# Shaping a minibinder against thioredoxin

The target, the small redox protein thioredoxin: MKIEILGTGCSKCNKTKEIVEKAVKETGVDAEIIKVEDFDKILGYGVMVTPALVVDGDVKAAGKVPSVDEIKKWIKK

The starting design, a 72-residue minibinder: SKPSKEEMMKLSLDELVDVFNDMIEEMLPPEEAKDIGAGSAKIVQHAVNKGDKKDAVEAIDMFRKNAEALAQ

The two are predicted to dock like this:
């Protein structure tokens, strides 16, 4: 599972990373967590508002810091 | 009313930045305009710095769609 955190280097982007790490740890999912700061890649996802969360190529949230519970729902399988 | 992609293609890069700044103020909640708008501005500025008007227009149009989704 690949979890990508799209950000422009803001504090909310760092907070999102912390919450993703917590959700992965609490669910025990085997996930690769990647920060994406390349503007061309962010645009390639169709995202112009950050932070954004992408799970296995699917944009799950943009322009907000998702809750740990929301992230758990998206990564559970 | 807001300019279309075709109308934006007719604007100068400076005019496009003005359109984008107006969109930030009109479409984002005031509290979020500072943080989200600053991030979006970096991406728009990246396209403007490349001198590629088509990329700048696409980025601004994409911002509009993203901001409309947030307002729902």

The binder's third and fourth helices face the site. There, target Phe39, Leu43, Met48 and Val49 offer hydrophobic surface, the loop around target Met48 offers backbone hydrogen bonds, and target Lys12 and Asp40 supply charges.

All structures and outcomes here are computed, and none comes from measurement. Each design is compared with the current lead, initially the starting design. Residues belong to the binder unless marked as the target's.

## Design 1

Problem: Helix 3 takes isoleucine in place of Lys42 and methionine in place of Ile43. Lys42 hydrogen-bonds to the target's Thr8 backbone and rests on its Phe39, while Ile43 contacts target Thr8, Phe39, Leu43 and Met48. What happens?

Solution: Computed binding goes down sharply, and the starting design stays. No reliable bound arrangement emerges, so neither edit can be singled out.

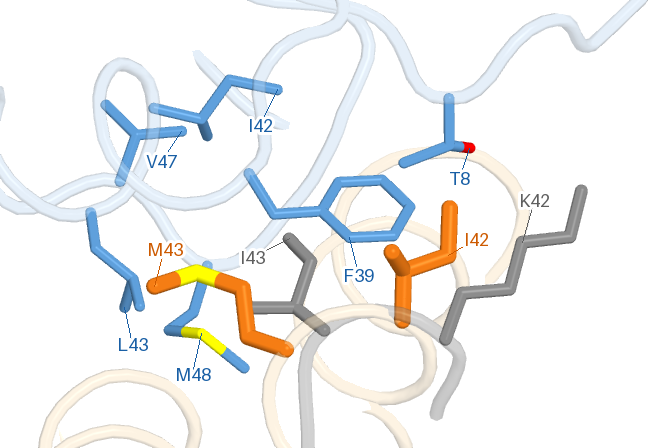
Isoleucine at 42 and methionine at 43 laid onto the earlier pose, with old side chains gray, new ones orange and target residues, including Thr8, Phe39 and Met48, blue. In every panel, a dashed line is a polar contact in that particular model; the discussion ignores those that don't recur across predictions.

## Design 2

Problem: This design has valine in place of Ala47 (helix 3) and methionine in place of Asp55 (helix 4). Neither old residue has a steady target contact. Do the edits matter?

Solution: The predicted effect is positive, and both carry forward. Val47 grazes target Leu43, Met55 makes no lasting contact, and Asn66 stops packing against target Met48. These contacts do not readily explain the gain.

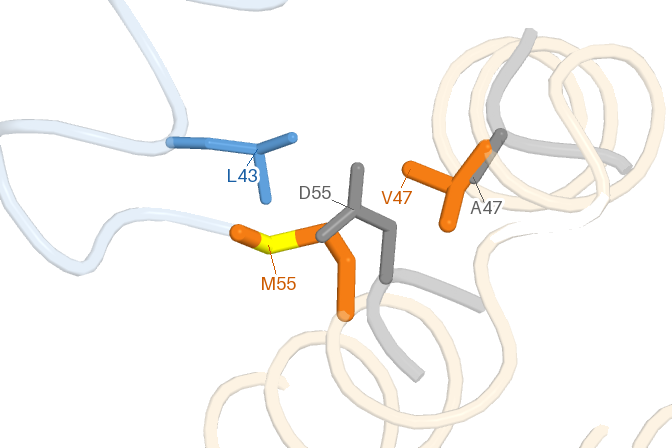
Valine at 47 and methionine at 55, with target Leu43.

## Design 3

Problem: Leucine goes in place of both Phe20 (helix 2), which has no steady target contact, and Val44 (helix 3), which brushes target Met48. How does the design fare?

Solution: It comes out ahead in the prediction and becomes the current lead. Both leucines touch target Met48 only lightly, so the benefit may lie in the binder's own packing beneath the interface.

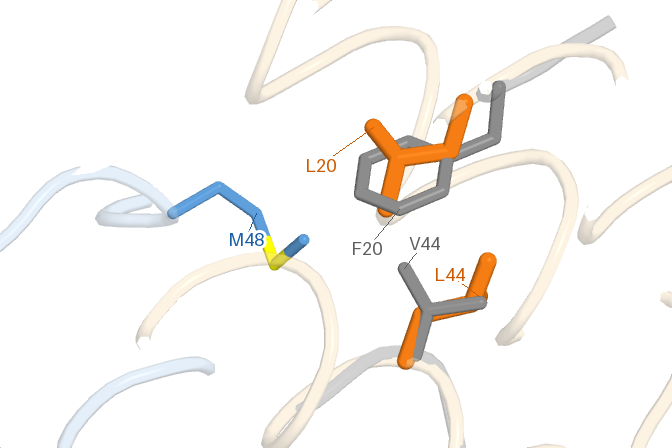
Leucines at 20 and 44, with target Met48.

## Design 4

Problem: Consider glycine in place of Lys2, a loop residue without steady target contacts, and glutamate in place of Asp35 (helix 3), which packs and forms a salt bridge with target Lys12. What follows?

Solution: Computed binding goes up, and both edits join the current lead. Glu35 gives up the salt bridge but packs against target Cys10 and Lys12, hydrogen-bonding to the target's Ser11 side chain and its Ser11 and Lys12 backbone. Glutamate's extra carbon probably supplies the reach. Gly2 has no steady contact, though its contribution is not separated.

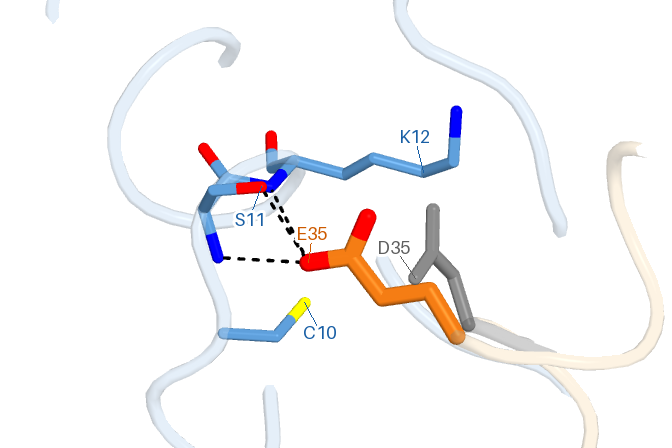
Glutamate at 35, with target Cys10, Ser11 and Lys12.

## Design 5

Problem: Aspartate returns in place of Glu35, which engages target Cys10 through Lys12, alongside methionine in place of Ile43, which contacts target Thr8, Phe39, Leu43 and Met48. Which way does the prediction move?

Solution: The design comes out behind and is set aside. Asp35 trades the hydrogen bonds for the earlier salt bridge. Met43 gains target Ile42 but loses target Thr8 and Leu43. Either exchange could be responsible.

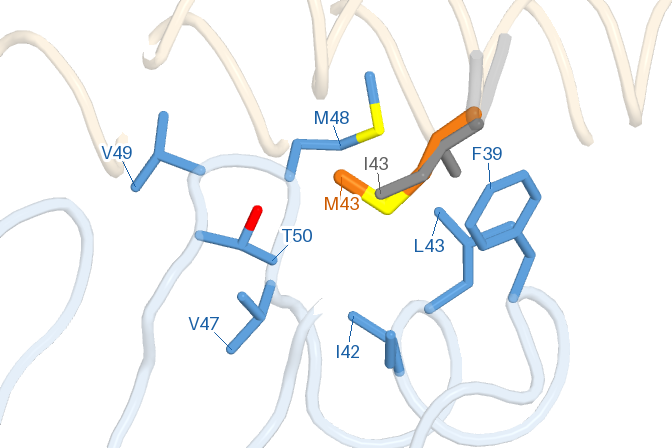
Methionine at 43, with target Phe39, Ile42, Leu43 and Met48.

## Design 6

Problem: His46 (helix 3) lies against target Phe39 and Asp40, hydrogen-bonding to the latter. Phe63 (helix 4) covers target Met48 and Val49. What comes of phenylalanine in place of His46 and isoleucine in place of Phe63?

Solution: The predicted effect is strongly negative, and the current lead stands. The binder cannot be placed with confidence. Losing both a hydrogen-bonding ring and a broad packing surface is a plausible cause.

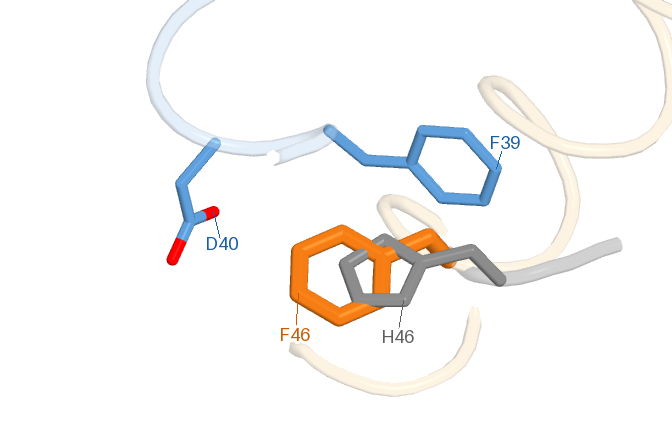
Phenylalanine at 46, with target Phe39 and Asp40.

## Design 7

Problem: Ser40 (helix 3) and Asn66 (helix 4) both hydrogen-bond to the backbone of target Met48, and Asn66 also touches target Val49. What about valine in place of Ser40 and tryptophan in place of Asn66?

Solution: Computed binding goes far down, and neither edit is kept. Val40 meets target Met48 and Val49. Trp66 lies against target Val49, Ala62 and Gly63, hydrogen-bonding to that alanine's backbone. However, both bonds to target Met48 vanish, and Glu35, Ile36 and Ile43 each lose some packing. Covering a backbone while removing its polar partners probably costs more than the new contacts repay.

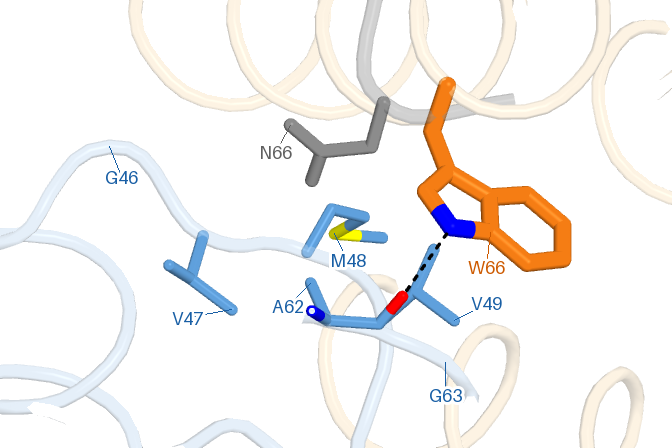
Tryptophan at 66, with target Met48, Val49, Ala62 and Gly63.

## Design 8

Problem: Phenylalanine goes in place of both Ile43, seated against target Thr8, Phe39, Leu43 and Met48, and Asn66, bonded to the target's Met48 backbone. What is the effect?

Solution: This design falls far behind in the prediction and is dropped. Its position on the target is uncertain. The rings may crowd the interface, and neither can supply asparagine's hydrogen bond.

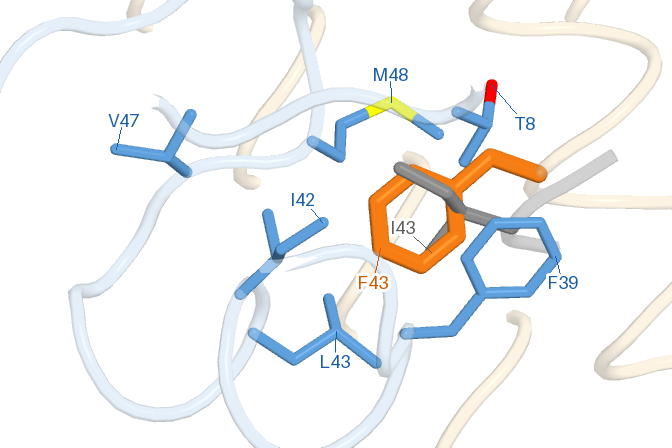
Phenylalanine at 43, with target Thr8, Phe39, Leu43 and Met48.

## Design 9

Problem: The edits are leucine in place of Gly39 (helix 3), which skims target Thr8, and arginine in place of Phe63, which rests on target Met48 and Val49. How do they compare with the current lead?

Solution: Computed binding drops steeply, so the current lead remains. No dependable complex is modelled. Leucine may lack room where glycine sits, while arginine would bring a charge to hydrophobic surface.

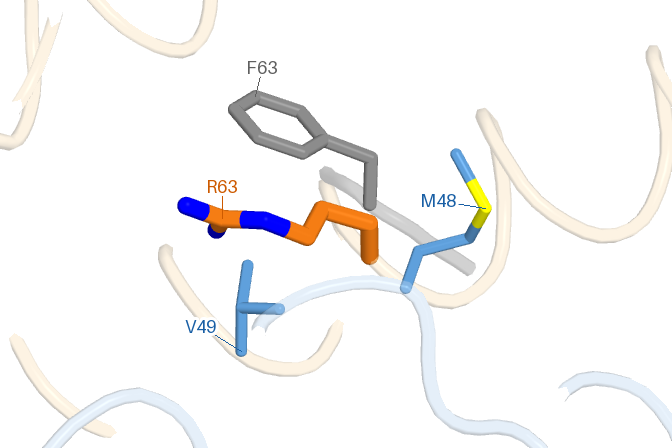
Arginine at 63 laid onto the earlier pose, with target Met48 and Val49.

## Design 10

Problem: Ile36 (helix 3) contacts target Lys12, Val49 and Gly63, and Phe63 contacts target Met48 and Val49. What results from glutamine in place of Ile36 and aspartate in place of Phe63?

Solution: A large negative effect is predicted, and both edits are discarded. The model finds no convincing placement, perhaps because polar side chains replace two hydrophobic partners of target Val49.

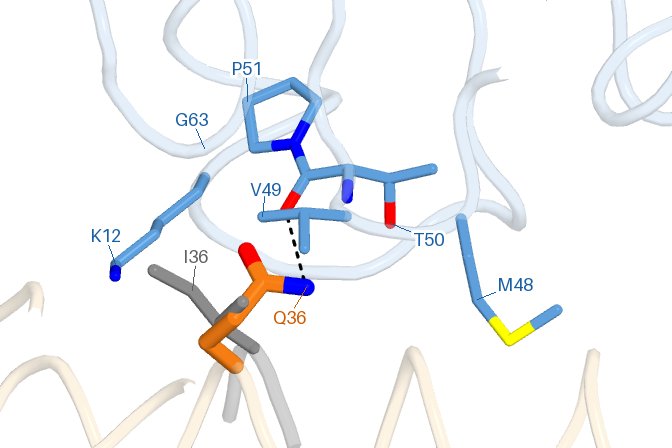
Glutamine at 36, with target Lys12, Val49 and Gly63.

## Design 11

Problem: Take phenylalanine in place of Ile36, which touches target Lys12, Val49 and Gly63, and isoleucine in place of Met62 (helix 4), which touches target Gly46 and Met48. Where does this design land?

Solution: It comes out behind in the prediction, leaving the current lead unchanged. Both positions keep their partners, with Phe36 adding target Pro51 and Ile62 adding target Val47. Asn66 gains a hydrogen bond to the target's Val49 backbone, while Glu35 loses its bond to the target's Ser11 backbone. That loss may matter, but the contacts give no clear explanation.

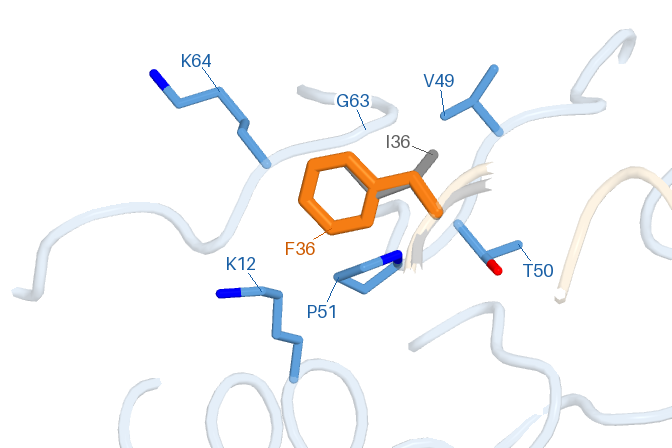
Phenylalanine at 36, with target Lys12, Val49, Pro51 and Gly63.

## Design 12

Problem: Target Asp40 hydrogen-bonds with His46 and forms a salt bridge with Lys50, both on helix 3. What happens with leucine in place of His46 and arginine in place of Lys50?

Solution: Computed binding goes down by a wide margin, and the pair is not retained. Arg50 preserves the salt bridge, whereas Leu46 keeps target Phe39 but loses all contact with target Asp40. The missing histidine bond is the likelier cause, though the edits are not tested apart.

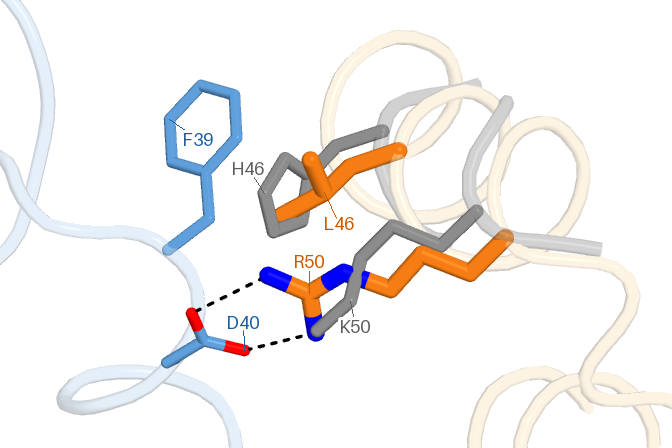
Leucine at 46 and arginine at 50, with target Phe39 and Asp40.

## Design 13

Problem: Here valine stands in place of Ile43, which reaches target Thr8, Phe39, Leu43 and Met48, and isoleucine in place of Lys50, the salt-bridge partner of target Asp40. What is predicted?

Solution: The predicted effect is negative, and the current lead holds. Val43 no longer reaches target Thr8, Ile50 has no steady contact, and His46 stops packing against target Asp40. Reduced packing and the lost charge pair may both contribute.

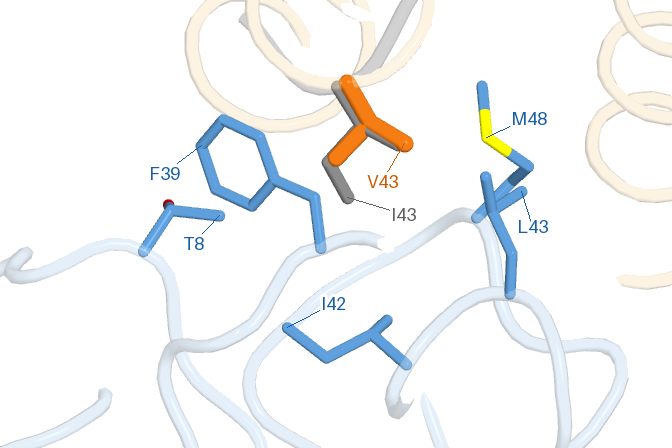
Valine at 43, with target Thr8, Phe39, Leu43 and Met48.

## Design 14

Problem: Ile43 and Phe63 both lean on target Met48, from different helices. How does a design with leucine in place of Ile43 and tyrosine in place of Phe63 perform?

Solution: It trails far behind in the prediction and is not adopted. No trustworthy bound structure results. Although both edits are conservative, a shifted branch or an added hydroxyl may be too much for a closely fitted hydrophobic patch.

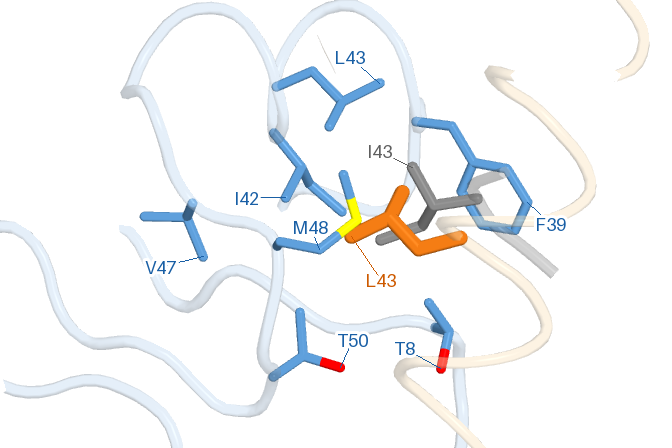
Leucine at 43, with target Thr8, Phe39, Leu43 and Met48.

## Design 15

Problem: Gly39 lightly touches target Thr8, and Asn66 engages the target's Met48 backbone and its Val49. What do alanine in place of Gly39 and isoleucine in place of Asn66 do?

Solution: They send computed binding sharply down, and neither carries forward. The binding geometry is unresolved. Isoleucine cannot make asparagine's side-chain hydrogen bond, and even a methyl group may crowd position 39.

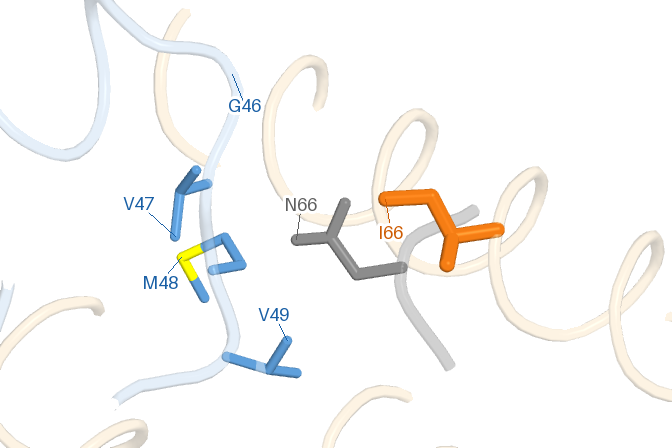
Isoleucine at 66 laid onto the earlier pose, with target Gly46 through Val49.

## Design 16

Problem: Methionine goes in place of Ser40 and valine in place of Asn66, where both old residues hydrogen-bond to the target's Met48 backbone. What is the outcome?

Solution: The predicted effect is heavily negative, and the current lead is kept. The complex cannot be modelled reliably. As in design 7, removing both polar partners of that backbone is a likely reason.

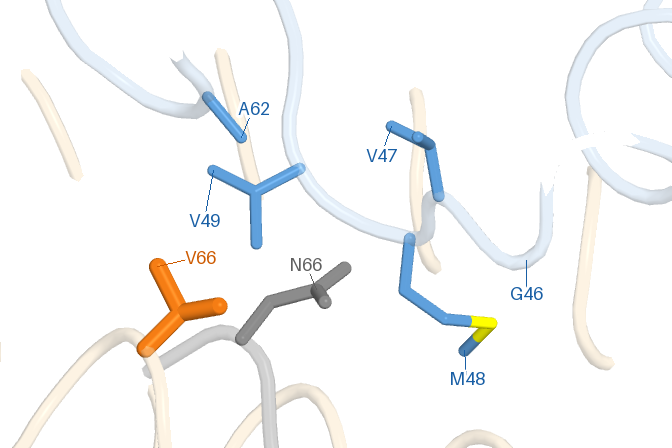
Valine at 66, with target Gly46 through Val49 and Ala62.

## What thioredoxin wants from a binder

The best overall is design 4: SGPSKEEMMKLSLDELVDVLNDMIEEMLPPEEAKEIGAGSAKILQHVVNKGDKKMAVEAIDMFRKNAEALAQ

It comes out far ahead of the start in the prediction, with a confidently modelled interface. It carries Gly2, Leu20, Glu35, Leu44, Val47 and Met55.

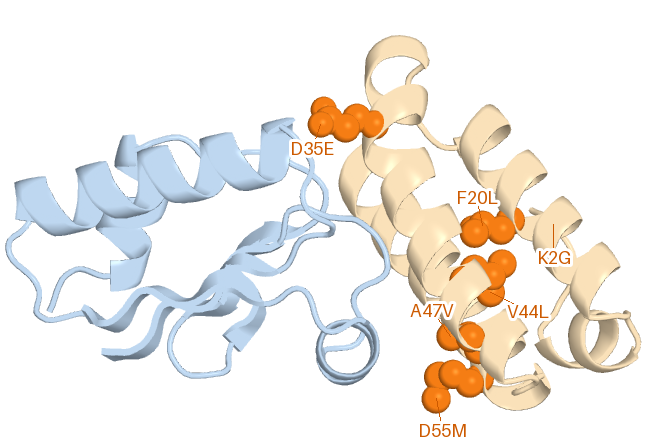
The final complex, with the target pale blue, the binder pale orange and side chains that differ from the start as orange spheres.

Because edits come in pairs, preferences at single positions remain inferences. The predictions favor a closely fitted hydrophobic centre: Ile43 against target Phe39, Leu43 and Met48, with Ile36, Met62 and Phe63 along the target loop bearing Met48 and Val49. They also favor small polar side chains, Ser40 and Asn66, that hydrogen-bond to this loop's backbone.

At the edges, they favor glutamate at 35 to reach target Ser11 and Lys12, and a hydrogen-bonding histidine at 46 plus a positive charge at 50 for target Asp40. Gly39 and Lys42 are best retained, on thinner evidence.

The predictions argue against replacing polar contacts with hydrophobic ones, adding bulk at 39, and reshaping Ile43 or Phe63, even conservatively.